Scientist: One leucine near the target's N-terminus is ringed by side chains from two binder helices. The target is a FadR/GntR family transcriptional regulator from an unclassified Caballeronia, or perhaps one domain of it.

Its sequence is: MQLRYIIEPSAAALAARTSGPRAATQFRDMQARFKDALLRNDLIDAASCDLTFHQAIATYSGNDILAEISHSFEDRIGKSQRFPLANTPRLIEAFEEHEHIVAAIVGGNASAALSAMQHHLRSAAERAGVAFTIP

The starting minibinder is: SLTIKEQAYSIMAGAKADPGLAQELSAKFGEILGSLSSASDQREFLENLVKAAEDLADDYDLKRPP

Co-folded model of the target and the binder:
Amino acid sequence: MQLRYIIEPSAAALAARTSGPRAATQFRDMQARFKDALLRNDLIDAASCDLTFHQAIATYSGNDILAEISHSFEDRIGKSQRFPLANTPRLIEAFEEHEHIVAAIVGGNASAALSAMQHHLRSAAERAGVAFTIP
Amino acid sequence: SLTIKEQAYSIMAGAKADPGLAQELSAKFGEILGSLSSASDQREFLENLVKAAEDLADDYDLKRPP
């Protein structure tokens, strides 16, 4: 979790600066698929949608090395449990957090994208039962 | 004065010592990455950041669910 918290907010900020509105269609499509997976209670597809979302942010950052390292790191973390087994209602919180990140990226607001990702990563850790203290 | 490797380790050591600094250290990561103009320097920084996270974690974060 600490490595994700160091890297991913900056990747979101870079995506906002580098791609901005150009990312709108792909993020909209990804979020539609994520919402659909949640409505169907398809946790496997929901986990795939979450991974795709985070990898896309690294790709849209425009830094190919950051994207490569982030994708490799996410694959290693993706082998551990991402969602609590009994916590399906709280997965809508993750969807809503993704929406705030997307709005910031598409709007070109690097500072807001950074903050929205930090909030999402804190909330994800809390949902997974991981202690994570931020001032 | 710090080497690229030392900067990467400093970030992860700071995050381990005080998780309350994670937001500040995340901003510092972005500043350092943005200051590195060569692909090889950026790769060195990022690879050492991952290595530092692995070296400094008590049980590696991989034992905890995300």

Colleague: That is target Leu3, met by binder Met12, Leu49, Val50 and Ala53. All the structures and binding effects here come from calculation, not experiment.

Scientist: What happens with alanine 27 to asparagine and proline 65 to tyrosine in the binder?

Colleague: Ala27, in helix 2, has no steady partner, and Pro65, in the tail loop, grazes target Gln81 and Ala128. The variant is a better predicted binder and becomes the parent sequence. Asn27 hydrogen-bonds to target Gln118, while Tyr65 lies against target Met1, Phe83, Ala128 and Val130, its backbone bonding to Arg4. Either swap may help.

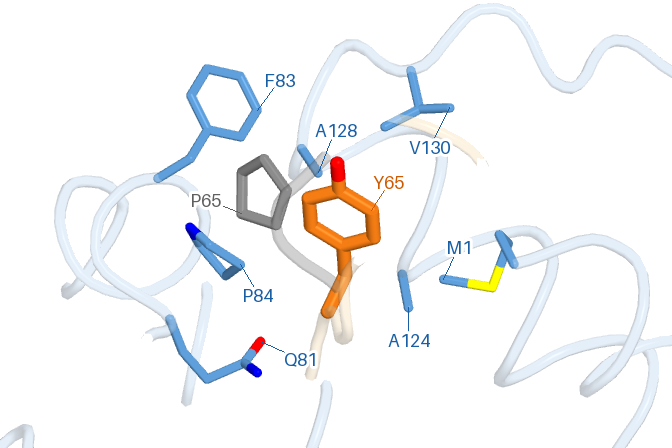
Proline 65 to tyrosine near target Met1, Phe83 and Val130, with the old side chain gray, the new orange and target residues blue. Throughout, dashed lines are the polar contacts of just the one model drawn; the text follows the consensus of the predictions, so the two can differ.

Scientist: What about leucine 46 to phenylalanine, glutamate 54 to aspartate and arginine 64 to phenylalanine?

Colleague: In helix 3, Leu46 covers target Ile65, Leu66 and Ile69, and Glu54 pairs with target Arg76. The tail's Arg64 forms salt bridges with target Asp50 and Glu74. Predicted affinity is far lower. Positions 46 and 54 keep their partners, but Phe64 cannot bridge the acids, a plausible cost.

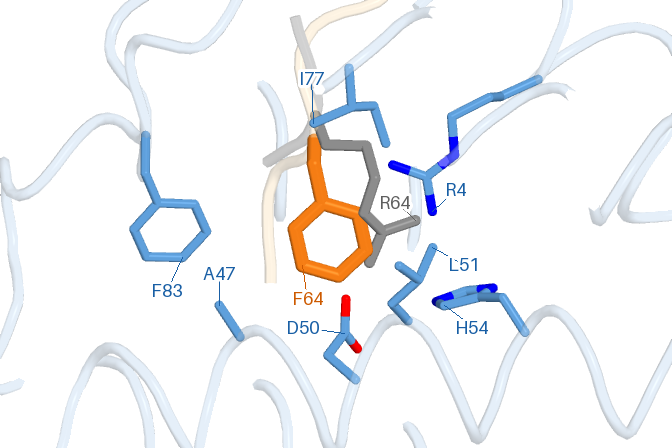
Arginine 64 to phenylalanine near target Asp50, Leu51 and Ile77.

Scientist: And leucine 33 to isoleucine with leucine 62 to isoleucine?

Colleague: Leu33 brushes target Asn63, and Leu62 rests against target Phe73. The variant ranks lower. Both contacts disappear, and Ile62 only skims target Met1 and Ile77, so branching nearer the backbone may fit less well.

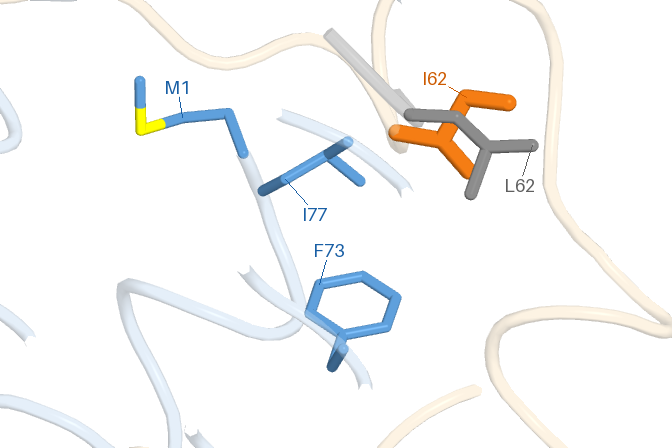
Leucine 62 to isoleucine near target Met1, Phe73 and Ile77.

Scientist: How about isoleucine 11 to leucine, leucine 49 to phenylalanine and proline 66 to glutamine?

Colleague: Ile11, in helix 1, meets target Ile6; Leu49 meets target Leu3 and Ile7; Pro66 sits against target Asp50, Pro84 and Leu91. The calculation strongly disfavors this. Phe49 reaches target Ile6, but Leu11 and Met12 pull back from it, and Gln66 loses target Pro84. Crowding may be involved.

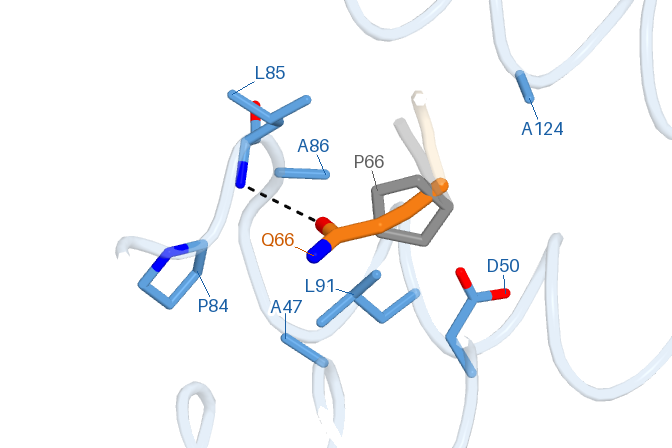
Proline 66 to glutamine near target Asp50, Pro84 and Leu91.

Scientist: Suppose we take proline 19 to leucine and proline 66 to glycine.

Colleague: Pro19 lightly touches target Thr133 and Ile134, and the Pro66 backbone bonds to target Arg127. This is a much poorer predicted binder. Leu19 settles against target Phe132 and Ile134, but Gly66 holds nothing steadily and the binder shifts. A flexible glycine may loosen the tail.

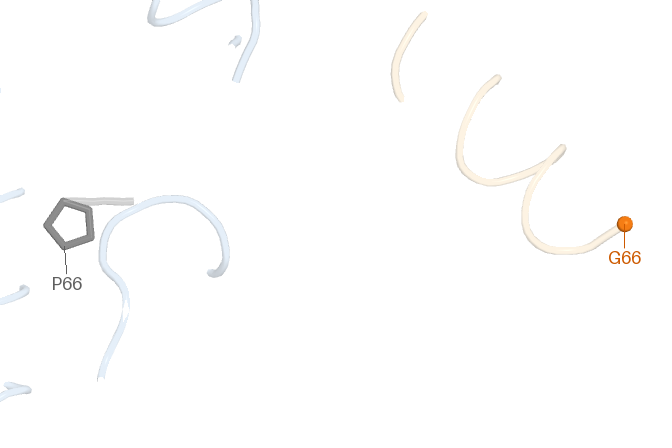
Proline 66 to glycine, with the old binder overlaid on the new pose.

Scientist: What of lysine 16 to glutamate and alanine 53 to arginine?

Colleague: Lys16 grazes target Gln2, and Ala53 borders target Leu3. Together the swaps are expected to reduce affinity. Glu16 has no steady partner, Arg53 finds no new one, and Met12 loses target Gln2 and Ile6. The long arginine may disturb nearby packing.

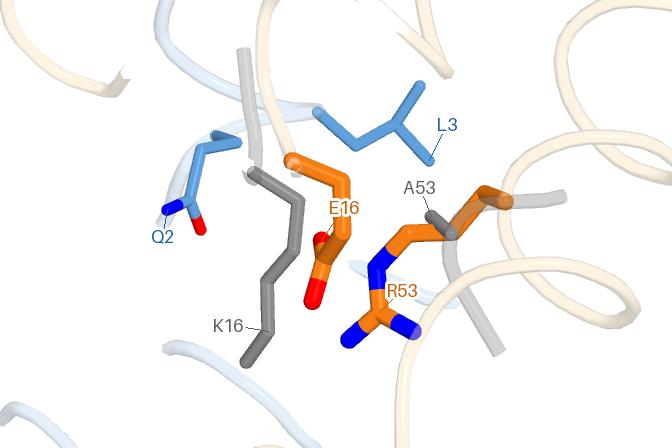
Alanine 53 to arginine and lysine 16 to glutamate near target Gln2 and Leu3.

Scientist: Consider arginine 43 to histidine, leucine 49 to tyrosine and arginine 64 to leucine.

Colleague: Arg43 pairs with target Glu68, Arg64 with target Asp50 and Glu74, and Leu49 covers target Leu3 and Ile7. The variant ranks far lower, with no reliable placement on the target. Removing the arginines' charges could matter, as could putting a hydroxyl in a hydrophobic patch.

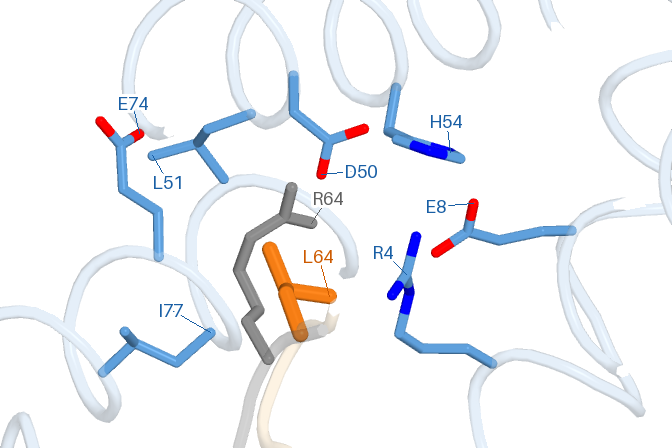
Arginine 64 to leucine near target Asp50, Leu51 and Glu74.

Scientist: And alanine 22 to glutamine, glutamate 47 to proline and aspartate 61 to glycine?

Colleague: Ala22 nestles against target Tyr5 and Phe132, Glu47 skims target Ile69, and Asp61 shares a backbone hydrogen bond with target Met1. Predicted affinity is much lower, and the binding mode is uncertain. Proline may disrupt helix 3, though contacts cannot settle the cause.

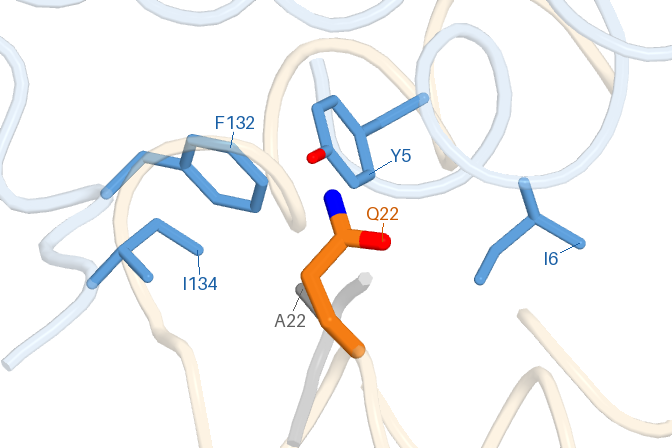
Alanine 22 to glutamine, overlaid on the earlier pose near target Tyr5 and Phe132.

Scientist: What follows from glutamate 47 to leucine, valine 50 to methionine and arginine 64 to glutamate?

Colleague: Glu47 hardly meets target Ile69, Val50 touches target Leu3, and Arg64 bridges the target's acids. This is expected to reduce affinity sharply. Met50 trades Leu3 for target Ile69 and Arg76, and Glu64 sits beside target Asp50, where like charges probably repel.

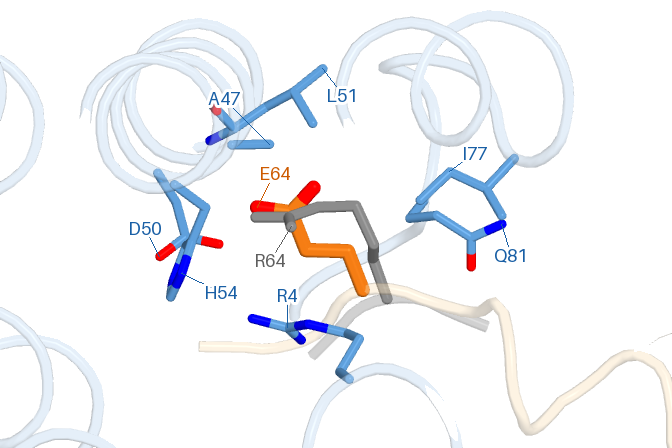
Arginine 64 to glutamate near target Arg4, Asp50 and Leu51.

Scientist: Take leucine 49 to tyrosine with tyrosine 65 to asparagine.

Colleague: Leu49 contacts target Leu3 and Ile7, while Tyr65 spans target Met1, Phe83, Ala128 and Val130. The pair is heavily disfavored by the calculation, which yields no trustworthy arrangement. Both swaps put more polar groups on largely nonpolar surfaces, which may explain it.

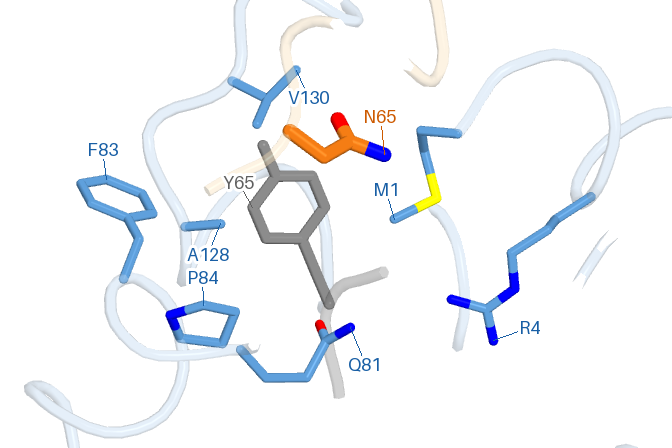
Tyrosine 65 to asparagine, overlaid on the earlier pose near target Phe83, Ala128 and Val130.

Scientist: How do alanine 15 to isoleucine, glutamine 42 to alanine and leucine 46 to phenylalanine fare?

Colleague: The Ala15 backbone bonds to target Gln2, Gln42 bonds to target Asn63, and Leu46 lies over target Ile65, Leu66 and Ile69. The variant ranks far lower and cannot be placed reliably. Alanine cannot make glutamine's side-chain bond, and the bulkier residues may crowd their neighbors.

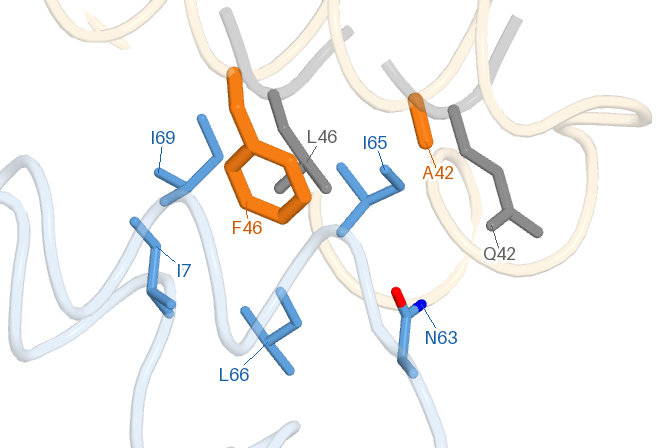
Leucine 46 to phenylalanine and glutamine 42 to alanine near target Asn63, Ile65 and Leu66.

Scientist: What about glutamine 23 to tyrosine, leucine 62 to tryptophan and arginine 64 to tyrosine?

Colleague: Gln23 touches target Tyr5 and Gln118, Leu62 touches target Phe73, and Arg64 holds its salt bridges. This is a poorer predicted binder. Tyr23 adds target Ile134, Trp62 adds target Arg76, and Tyr64 hydrogen-bonds to target Asp50 without bridging charges. The contacts give no clear explanation.

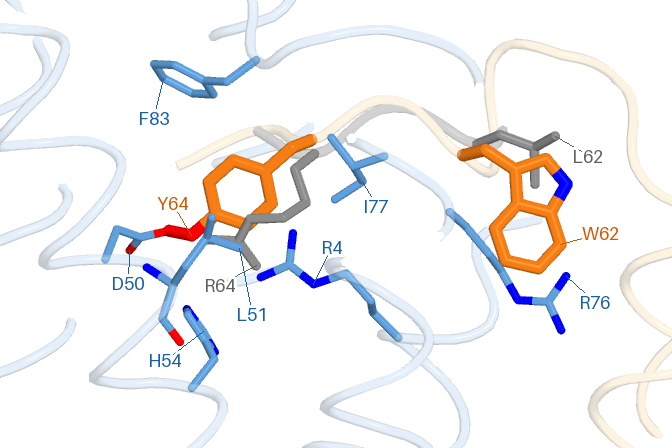
Arginine 64 to tyrosine and leucine 62 to tryptophan near target Asp50, Leu51 and Arg76.

Scientist: And lysine 16 to asparagine with proline 66 to lysine?

Colleague: Lys16 brushes target Gln2, and Pro66 tucks against target Asp50, Pro84 and Leu91. Predicted affinity is lower. Neither new residue finds a steady partner, and the binder shifts, suggesting that proline helps seat the tail.

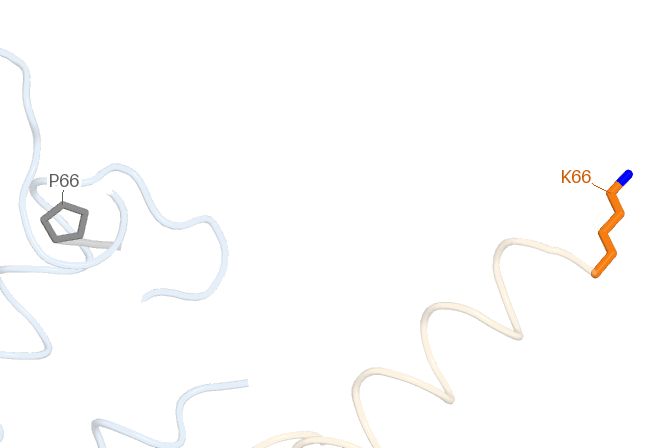
Proline 66 to lysine, with the old binder overlaid on the new pose.

Scientist: Consider alanine 53 to serine, tyrosine 60 to aspartate and lysine 63 to valine.

Colleague: Ala53 borders target Leu3, while the tail's Tyr60 and Lys63 only graze target Met1. These swaps are expected to enhance affinity, and all enter the parent sequence. Ser53 keeps its contact. Asp60 forms a salt bridge with target Arg82, and Val63 lies against target Ser80 and Arg82, its backbone bonding to Gln2. A more negative tail probably suits that arginine, though no swap is isolated.

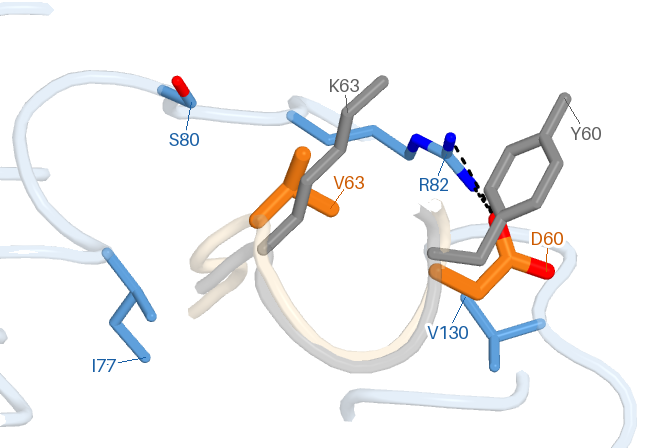
Lysine 63 to valine and tyrosine 60 to aspartate near target Ser80, Arg82 and Val130.

Scientist: What happens with methionine 12 to phenylalanine and glutamine 42 to asparagine?

Colleague: Met12 spans target Leu3 and Ile6, and Gln42 bonds to target Asn63. The variant ranks lower. Asn42 keeps the bond, but Phe12 loses Ile6, perhaps because a rigid ring adapts less readily than methionine.

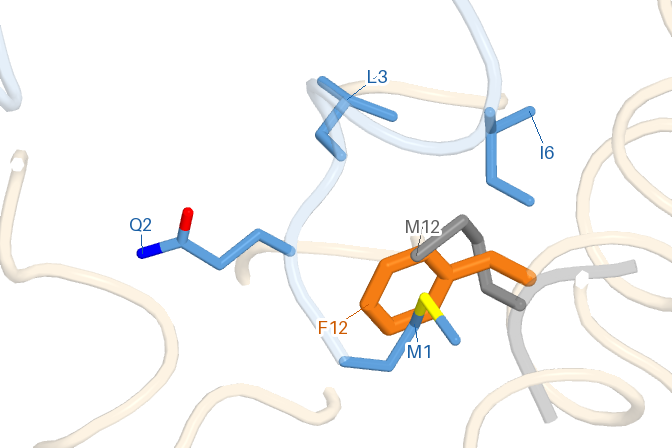
Methionine 12 to phenylalanine near target Leu3 and Ile6.

Scientist: And alanine 22 to serine, leucine 33 to phenylalanine and leucine 49 to tryptophan?

Colleague: Ala22 meets target Met1 and Tyr5, Leu33 skims target Asn63 and Leu66, and Leu49 meets target Leu3. The calculation strongly disfavors them. Ser22 bonds to target Gln2, Phe33 reaches target Leu14, and Trp49 adds target Ile6, Ile7 and Phe73. Yet Met12 loses target Ile6, so the extra bulk may displace helix 1.

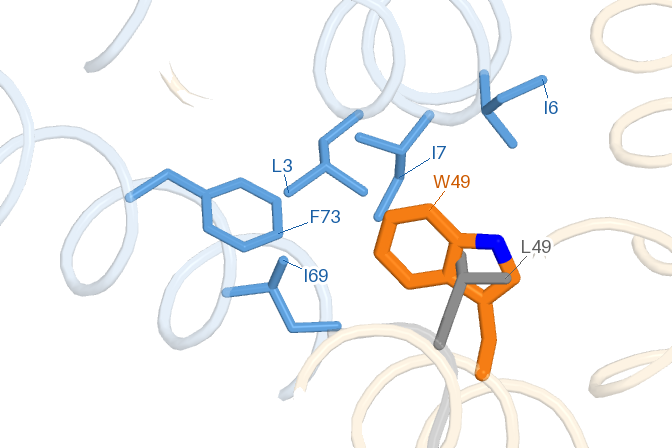
Leucine 49 to tryptophan near target Leu3, Ile6, Ile7 and Phe73.

Scientist: How about aspartate 55 to glutamate and arginine 64 to tryptophan?

Colleague: Asp55 has no steady target partner, and Arg64 pairs with target Asp50 and Glu74, close to the like-charged Arg4. Predicted affinity is about unchanged, so the parent sequence stays. Glu55 is also unengaged. Trp64 hydrogen-bonds to target Asp50 and lies against Arg4, Leu51, His54, Glu74 and Ile77, which may offset the lost salt bridges.

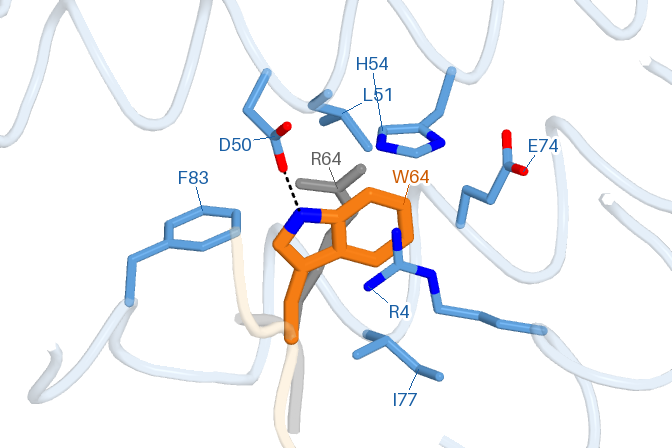
Arginine 64 to tryptophan near target Asp50, His54 and Glu74.

Scientist: Which design comes out best overall?

Colleague: The one carrying Asn27, Ser53, Asp60, Val63 and Tyr65. It is a far better predicted binder than the start, with a confidently modelled interface.

Its sequence is: SLTIKEQAYSIMAGAKADPGLAQELSNKFGEILGSLSSASDQREFLENLVKASEDLADDDDLVRYP

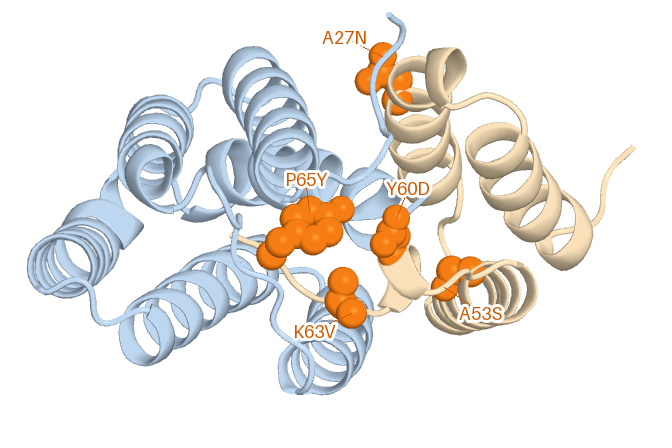
The final complex, with the target pale blue, the binder pale orange and side chains that differ from the start as orange spheres.

Scientist: So what does this target want from a binder?

Colleague: The predictions favor nonpolar binder residues, Ile11, Met12, Phe29, Leu49 and Val50, over target Leu3, Ile6 and Ile7, with Leu46 against target Ile65 and Leu66. Around them, binder Ser26 and Asn27 bond to target Gln118, Gln42 bonds to Asn63, and Arg43 and Glu54 pair with Glu68 and Arg76.

In the binder's tail, they favor an acid at 60 for target Arg82, valine at 63, tyrosine at 65 and proline at 66. Position 64 suits arginine or tryptophan, both able to donate a hydrogen bond to target Asp50.

They disfavor variants with aromatics at binder positions 12, 46 or 49, an acid or a purely nonpolar side chain at 64, or a replacement for Pro66. Since the swaps all come in groups, each preference is an inference.